Interviewer: What is the target, and where does the binder sit?

Designer: It is the CS domain of chimpanzee dynein axonemal assembly factor 4. The site combines strands and neighbouring loops, with hydrophobic side chains bordered by charged ones. A 93-residue minibinder meets it mainly through a helix, a strand and the following loop.

Interviewer: The target sequence is: LQVSDYSWQQTKTAVFLSLPLKGVCVRDTDVFCMENYLKVNFPPFLFEAFLYAPIDDESSKAKIGNDTIVFTLYKKEAAMWETLS

The starting binder is: MSEKLKKLQKEFDKRIEKIAEENDFDDDNEVFIIAFFLSSLLKKFGYNEGFEFKLPRKKEYKNLSKEEKKEKHRKMLKKQAKEEIKKLAKKEQ

Structure prediction before any mutation:
Amino acid sequence: LQVSDYSWQQTKTAVFLSLPLKGVCVRDTDVFCMENYLKVNFPPFLFEAFLYAPIDDESSKAKIGNDTIVFTLYKKEAAMWETLS
Amino acid sequence: MSEKLKKLQKEFDKRIEKIAEENDFDDDNEVFIIAFFLSSLLKKFGYNEGFEFKLPRKKEYKNLSKEEKKEKHRKMLKKQAKEEIKKLAKKEQ
Repeated sequence: LQVSDYSWQQTKTAVFLSLPLKGVCVRDTDVFCMENYLKVNFPPFLFEAFLYAPIDDESSKAKIGNDTIVFTLYKKEAAMWETLS
Repeated sequence: MSEKLKKLQKEFDKRIEKIAEENDFDDDNEVFIIAFFLSSLLKKFGYNEGFEFKLPRKKEYKNLSKEEKKEKHRKMLKKQAKEEIKKLAKKEQ
């Protein structure tokens, strides 16, 4: 299943991507992050994005809350993105 | 630092060790599982901020044995847990 109820916000230097965790099997979660790509496999859901511009994947972080995980992706070049992908 | 935060810090350390010992995790999943339970522990203590952690980098780990990766994950999470406690202690002052 593909995640369709994600949200994202941005500044010139960062992207904040929120994914729902409700109904997710955390034990089977796999996250793959590269400069232009993010894949979050948390069965039964999959989120995948080919990012609009490069990020610094070395500085990437996540915050796990009650029903959401928020990824903070730091942009390599400061600019507002027109789209996530 | 309050007695509540000292107890929380001990519970963070205890939970990290227990989950890592009890699970035969492939690398990155161990970090997410532990972070999930630490977030739950924060809520139990009345803190609703969530647990923030740095994503493990696959290139940083590629030449490490399974046990070395587990140890690196434990150290990273303990460091992040200490940083979270520091932030909470600042808010209480």

How are its variants judged?

Designer: Each is compared with the current lead, the best design so far. Nothing is measured in a lab: both structures and outcomes are computed predictions.

Interviewer: What does p.Lys43Gln do in the binder's second helix?

Designer: Predicted affinity is essentially unchanged, so the starting design stays. Glutamine hydrogen-bonds to target Asn66 and rests against it just as lysine does, suggesting that this contact needs no positive charge.

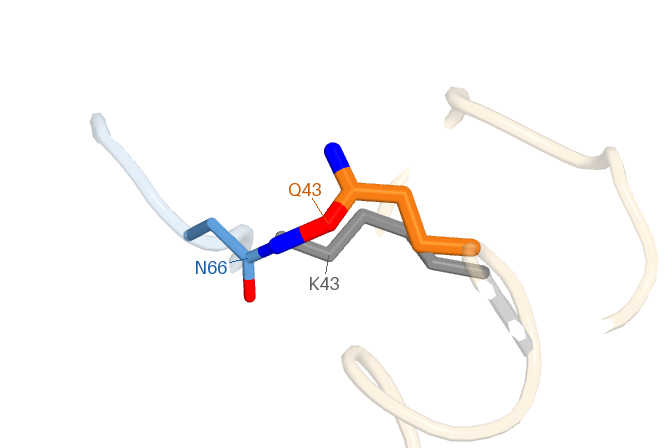
The p.Lys43Gln site beside target Asn66, with the old side chain gray, the new one orange and target residues blue. Here and below, any dashes link polar atoms that lie close in one sampled model; some don't hold up in repeat predictions, and the text doesn't count them.

Interviewer: How about p.Ala35Glu in that helix, with p.Lys54Arg in the strand?

Designer: The pair is expected to reduce affinity and is dropped. Position 35 only grazes target Ile64 either way, while Arg54 turns a marginal contact into a hydrogen bond to the backbone of target Glu58. Placing a charge near hydrophobic Ile64 may be costly, but neither mutation is tested alone.

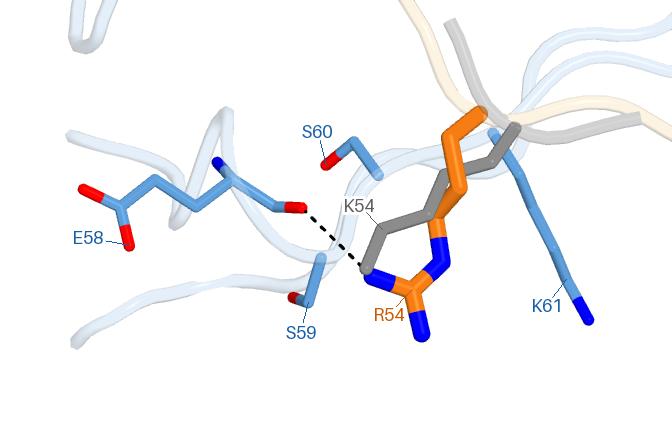
The p.Lys54Arg site with target Glu58, Ser59, Ser60 and Lys61.

Interviewer: And p.Arg57Ile in the loop, with p.Lys59Asn in the third helix?

Designer: This variant is less likely to bind, by the model, and is set aside. Isoleucine touches target Asp57 and Glu58 but cannot replace arginine's salt bridge to Glu58; position 59 has no stable contact. The binder also shifts, and its Ile33 leaves target Val26 and Arg27. The acidic target loop plausibly prefers a positive partner.

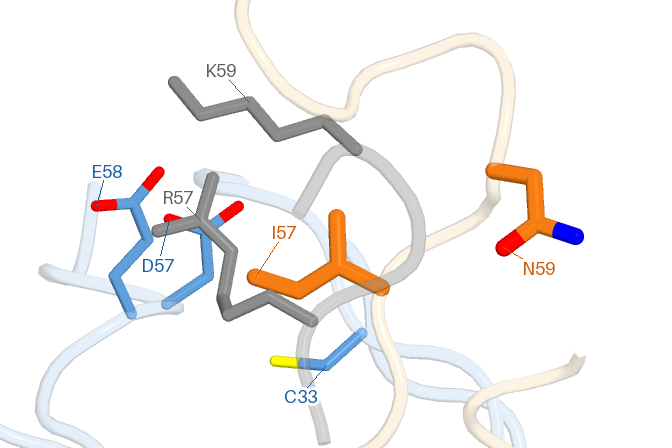
Mutations p.Arg57Ile and p.Lys59Asn with target Cys33, Asp57 and Glu58.

Interviewer: What happens with p.Lys54Leu and p.Lys58Tyr?

Designer: A large drop in affinity is expected, so both lysines stay. In the current lead, Lys54 brushes the target around Ser60, and Lys58 lies against target Phe32. The variant cannot be placed reliably, so its contacts offer no explanation.

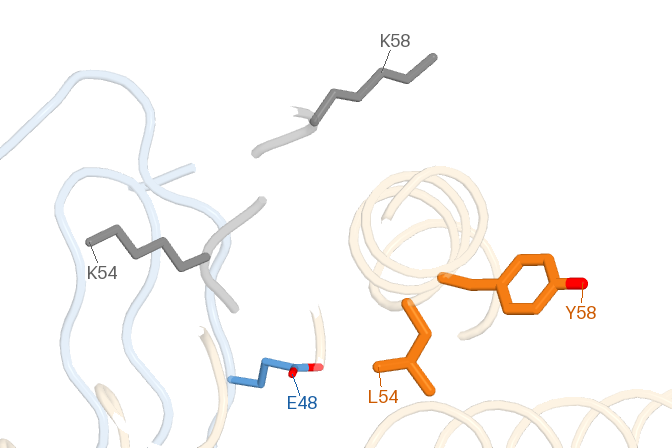
Mutations p.Lys54Leu and p.Lys58Tyr with target Glu48, the old binder overlaid on the new pose.

Interviewer: What about the binder's own Phe32, in the second helix, with p.Phe32Tyr?

Designer: That is expected to enhance affinity, and the variant becomes the current lead. The ring keeps target Val31 and Ile69 and also reaches Thr29. Elsewhere, binder Phe25 meets target Arg27, while binder Lys43 eases away from Asn66. Tyrosine may suit this border because it preserves hydrophobic packing while offering a polar tip.

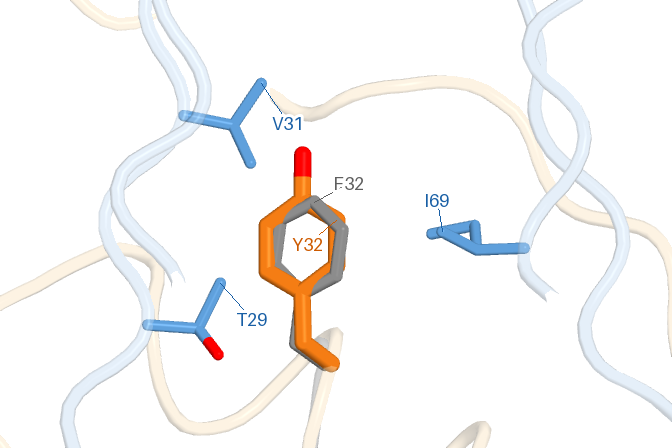
The p.Phe32Tyr site with target Thr29, Val31 and Ile69.

Interviewer: How do p.Phe37Tyr, p.Leu55Ile and p.Glu84Thr fare together?

Designer: The model makes binding more likely, and all three carry forward. Only loop residue 55 steadily touches the target: isoleucine keeps the backbone hydrogen bond to Ser60 and packing against Ser60, Lys61 and Phe71, but loses Cys33. Binder Arg57 gains a salt bridge to target Asp57, while binder Ser39 loses its hydrogen bond to Ile64. The new bridge may help, but no single mutation can take credit.

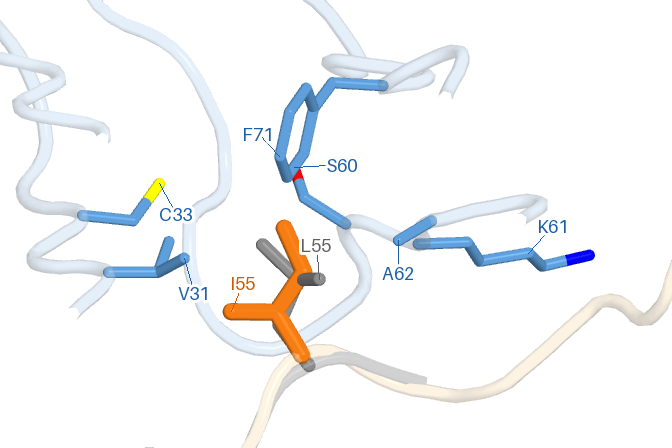
The p.Leu55Ile site with target Cys33, Ser60, Lys61 and Phe71.

Interviewer: In the strand, what follows from p.Phe51Tyr with p.Glu52Arg?

Designer: They are expected to reduce affinity sharply and are discarded. In the current lead, Phe51 pairs its backbone with target Ile64, and Glu52 lies against target Lys61 and Lys63, forming a salt bridge with Lys61. Arginine could repel those lysines, though the variant's pose is too uncertain to confirm this.

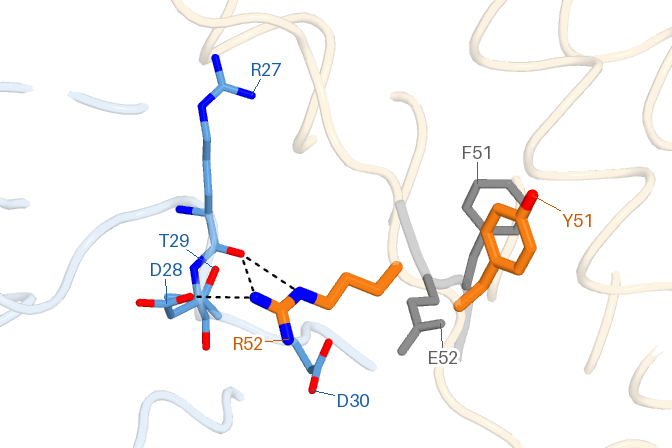
Mutations p.Phe51Tyr and p.Glu52Arg with target Arg27 through Asp30, the old binder overlaid on the new pose.

Interviewer: And p.Phe36Tyr in the second helix?

Designer: Binding looks about as likely as before in the model, so Phe36 stays. Tyrosine retains target Val26 and Ile64 and trades Leu21 for Asn66, apparently an even exchange.

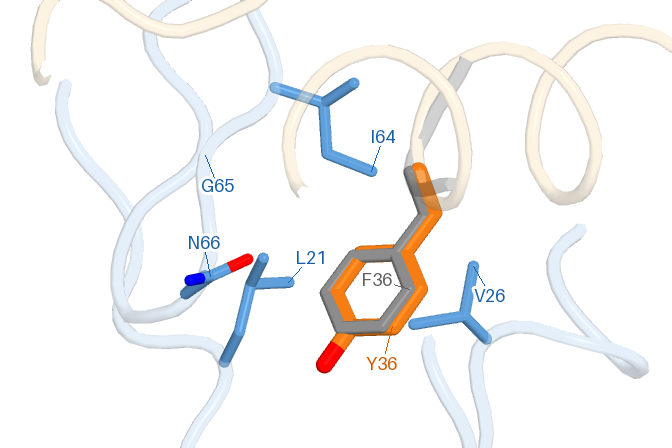
The p.Phe36Tyr site with target Leu21, Val26, Ile64 and Asn66.

Interviewer: What of p.Asn29Asp, early in that helix, with p.Glu52Asn?

Designer: By the model, this variant is far less likely to bind, and the current lead stands. There, Asn29 hydrogen-bonds to the backbone of target Arg27 and touches Thr29. Aspartate's side chain cannot donate a hydrogen bond, and asparagine at 52 cannot form the salt bridge to target Lys61. Either might matter, but no trustworthy pose emerges.

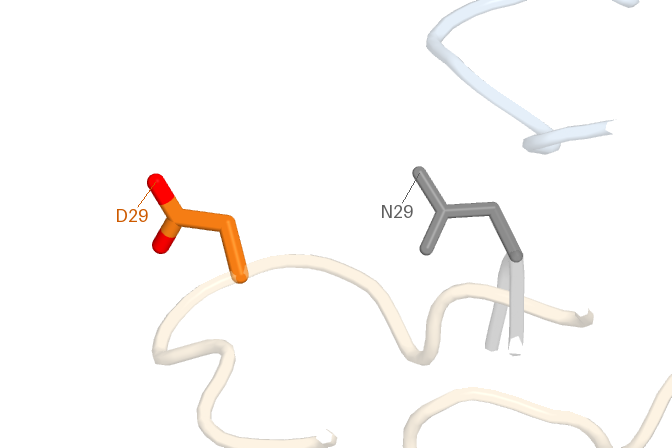
The p.Asn29Asp site, with the old binder overlaid on the new pose.

Interviewer: How does p.Tyr32Glu do alongside p.Glu52Ile?

Designer: Expected affinity falls steeply, and neither is kept. Glu32 hydrogen-bonds to the backbone of target Val31, but gives up Ile69 and brings negative charge near Asp30. Ile52 still touches both target lysines, without the salt bridge. Poorer charge matching at both positions is a plausible cause.

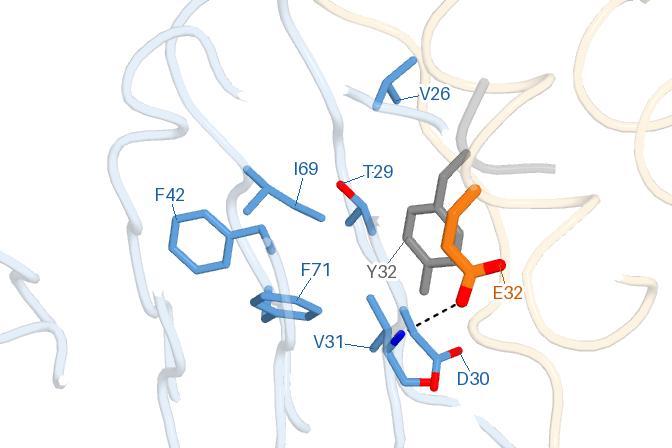
The p.Tyr32Glu site with target residues including Asp30, Val31 and Ile69.

Interviewer: What does p.Ile55Val do in the loop?

Designer: It is expected to reduce affinity, so Ile55 remains. Valine keeps the same target partners, Ser60, Lys61 and Phe71, although binder Asn29 loses its packing against Thr29. Being one carbon smaller, valine may fill the space less well.

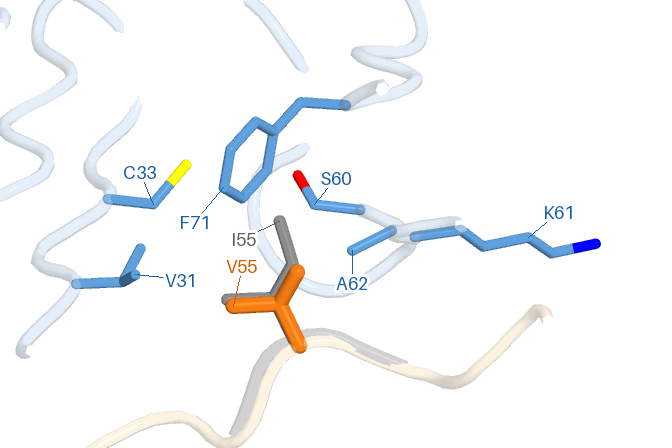
The p.Ile55Val site with target Cys33, Ser60, Lys61 and Phe71.

Interviewer: And p.Ser40Leu in the second helix?

Designer: Predicted affinity holds level, and the mutation is not adopted. Neither side chain makes lasting contact with the target, so the added hydrophobic bulk seems to go unused.

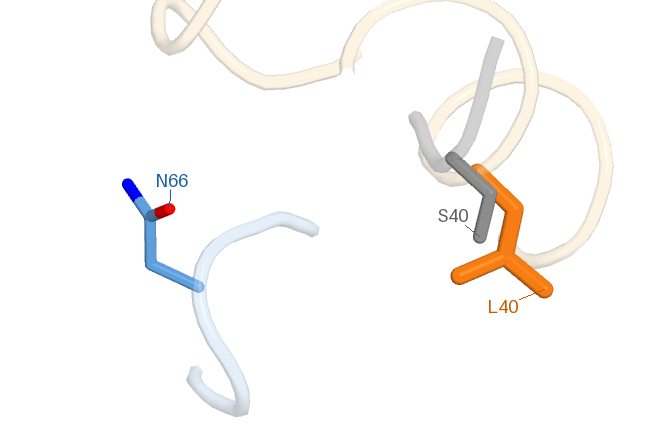
The p.Ser40Leu site with target Asn66.

Interviewer: What if p.Glu52Ile comes with p.Ser39Tyr?

Designer: Binding becomes less likely, by the model, so the current lead is retained. Tyr39 keeps serine's contact with target Ile64, adds Gly65 and hydrogen-bonds to the backbone of Asn66. Ile52 again lacks the salt bridge to target Lys61, which may outweigh those additions.

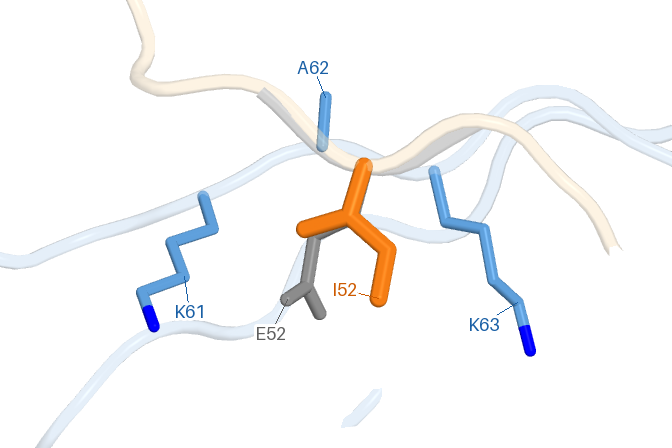
The p.Glu52Ile site with target Lys61, Ala62 and Lys63.

Interviewer: How about p.Glu30Asp, p.Tyr32Glu and p.Ile33His, all in the second helix?

Designer: Together they are expected to reduce affinity, and none carries forward. Binder position 30 stays off the interface. Glu32 again loses target Ile69 and approaches target Asp30, while His33 keeps target Arg27 but loses Val26. Polar replacements seem a poor fit for this hydrophobic patch.

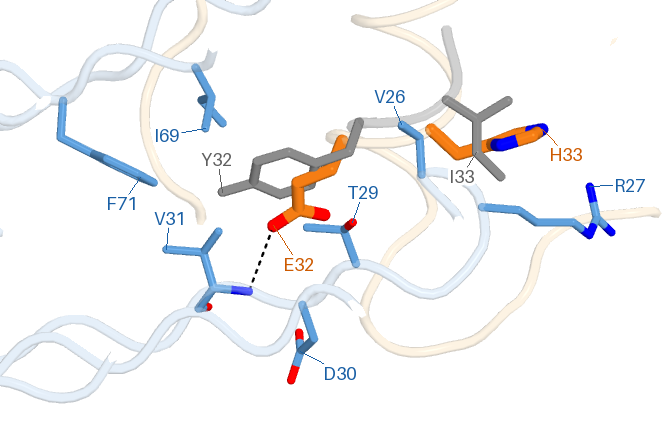
Mutations p.Tyr32Glu and p.Ile33His with target residues including Val26, Arg27, Asp30 and Ile69.

Interviewer: What comes of p.Lys43Met with p.Phe51Ile?

Designer: Lower affinity is predicted, so both are left behind. Met43 settles against target Asn66, and Ile51 preserves the backbone bond to target Ile64. Target Lys63 gains a salt bridge with binder Glu49, but also has binder Lys87 nearby. These mixed changes do not clearly explain the result.

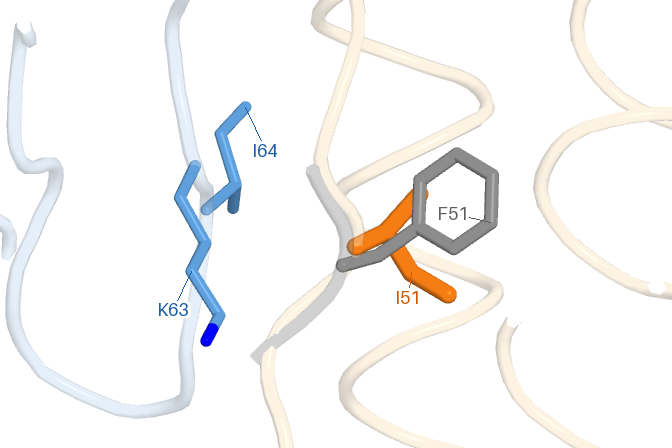
The p.Phe51Ile site with target Lys63 and Ile64.

Interviewer: And p.His73Asn with p.Gln80Phe, in the fourth helix?

Designer: The pair is expected to enhance affinity and joins the current lead. Neither position holds a target contact before or after, though binder Ile55 now reaches target Cys33. An indirect effect through the binder's fold is possible, but the contacts leave the cause open.

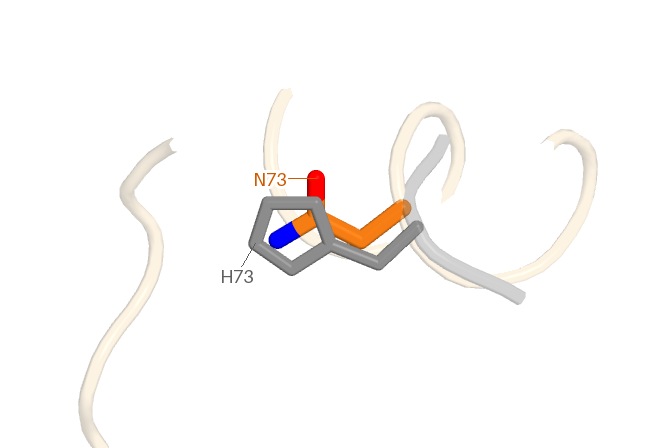
The p.His73Asn site, with no target residue near enough to draw.

Interviewer: Which design comes out best overall?

Designer: That one, which is far more likely to bind than the start, by the model. It carries p.Phe32Tyr, p.Phe37Tyr, p.Leu55Ile, p.His73Asn, p.Gln80Phe and p.Glu84Thr.

Its sequence is: MSEKLKKLQKEFDKRIEKIAEENDFDDDNEVYIIAFYLSSLLKKFGYNEGFEFKIPRKKEYKNLSKEEKKEKNRKMLKKFAKETIKKLAKKEQ

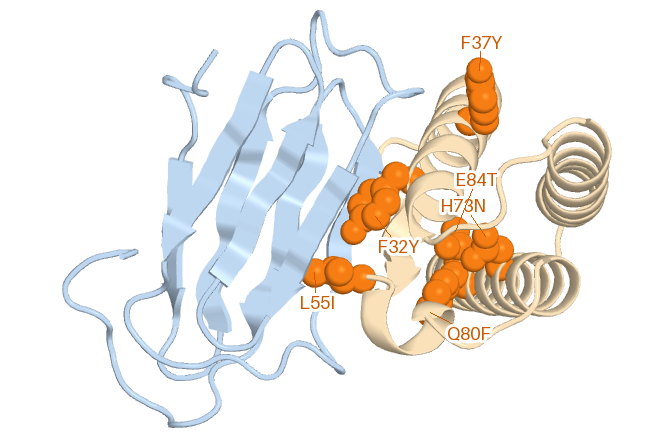
The whole final complex, with the target pale blue, the binder pale orange and side chains that differ from the start as orange spheres.

Interviewer: So what does this target want from a binder?

Designer: The predictions favor backbone pairing of binder Phe51, Phe53 and Ile55 with target Ile64, Ala62 and Ser60, with isoleucine over valine at 55. Alongside, they favor a helix with tyrosine at 32 against target Val31 and Ile69, plus hydrophobic Ile33 and an aromatic residue at 36 against target Val26. Binder Asn29 adds a hydrogen bond to the target backbone.

Around that core, they favor complementary charges: binder Glu52 with target Lys61, binder Arg57 with target Asp57 and Glu58, and binder Lys58 with target Asp30. They argue against removing those charges or placing acids at binder positions 29 and 32, although these warnings all come from variants with several mutations.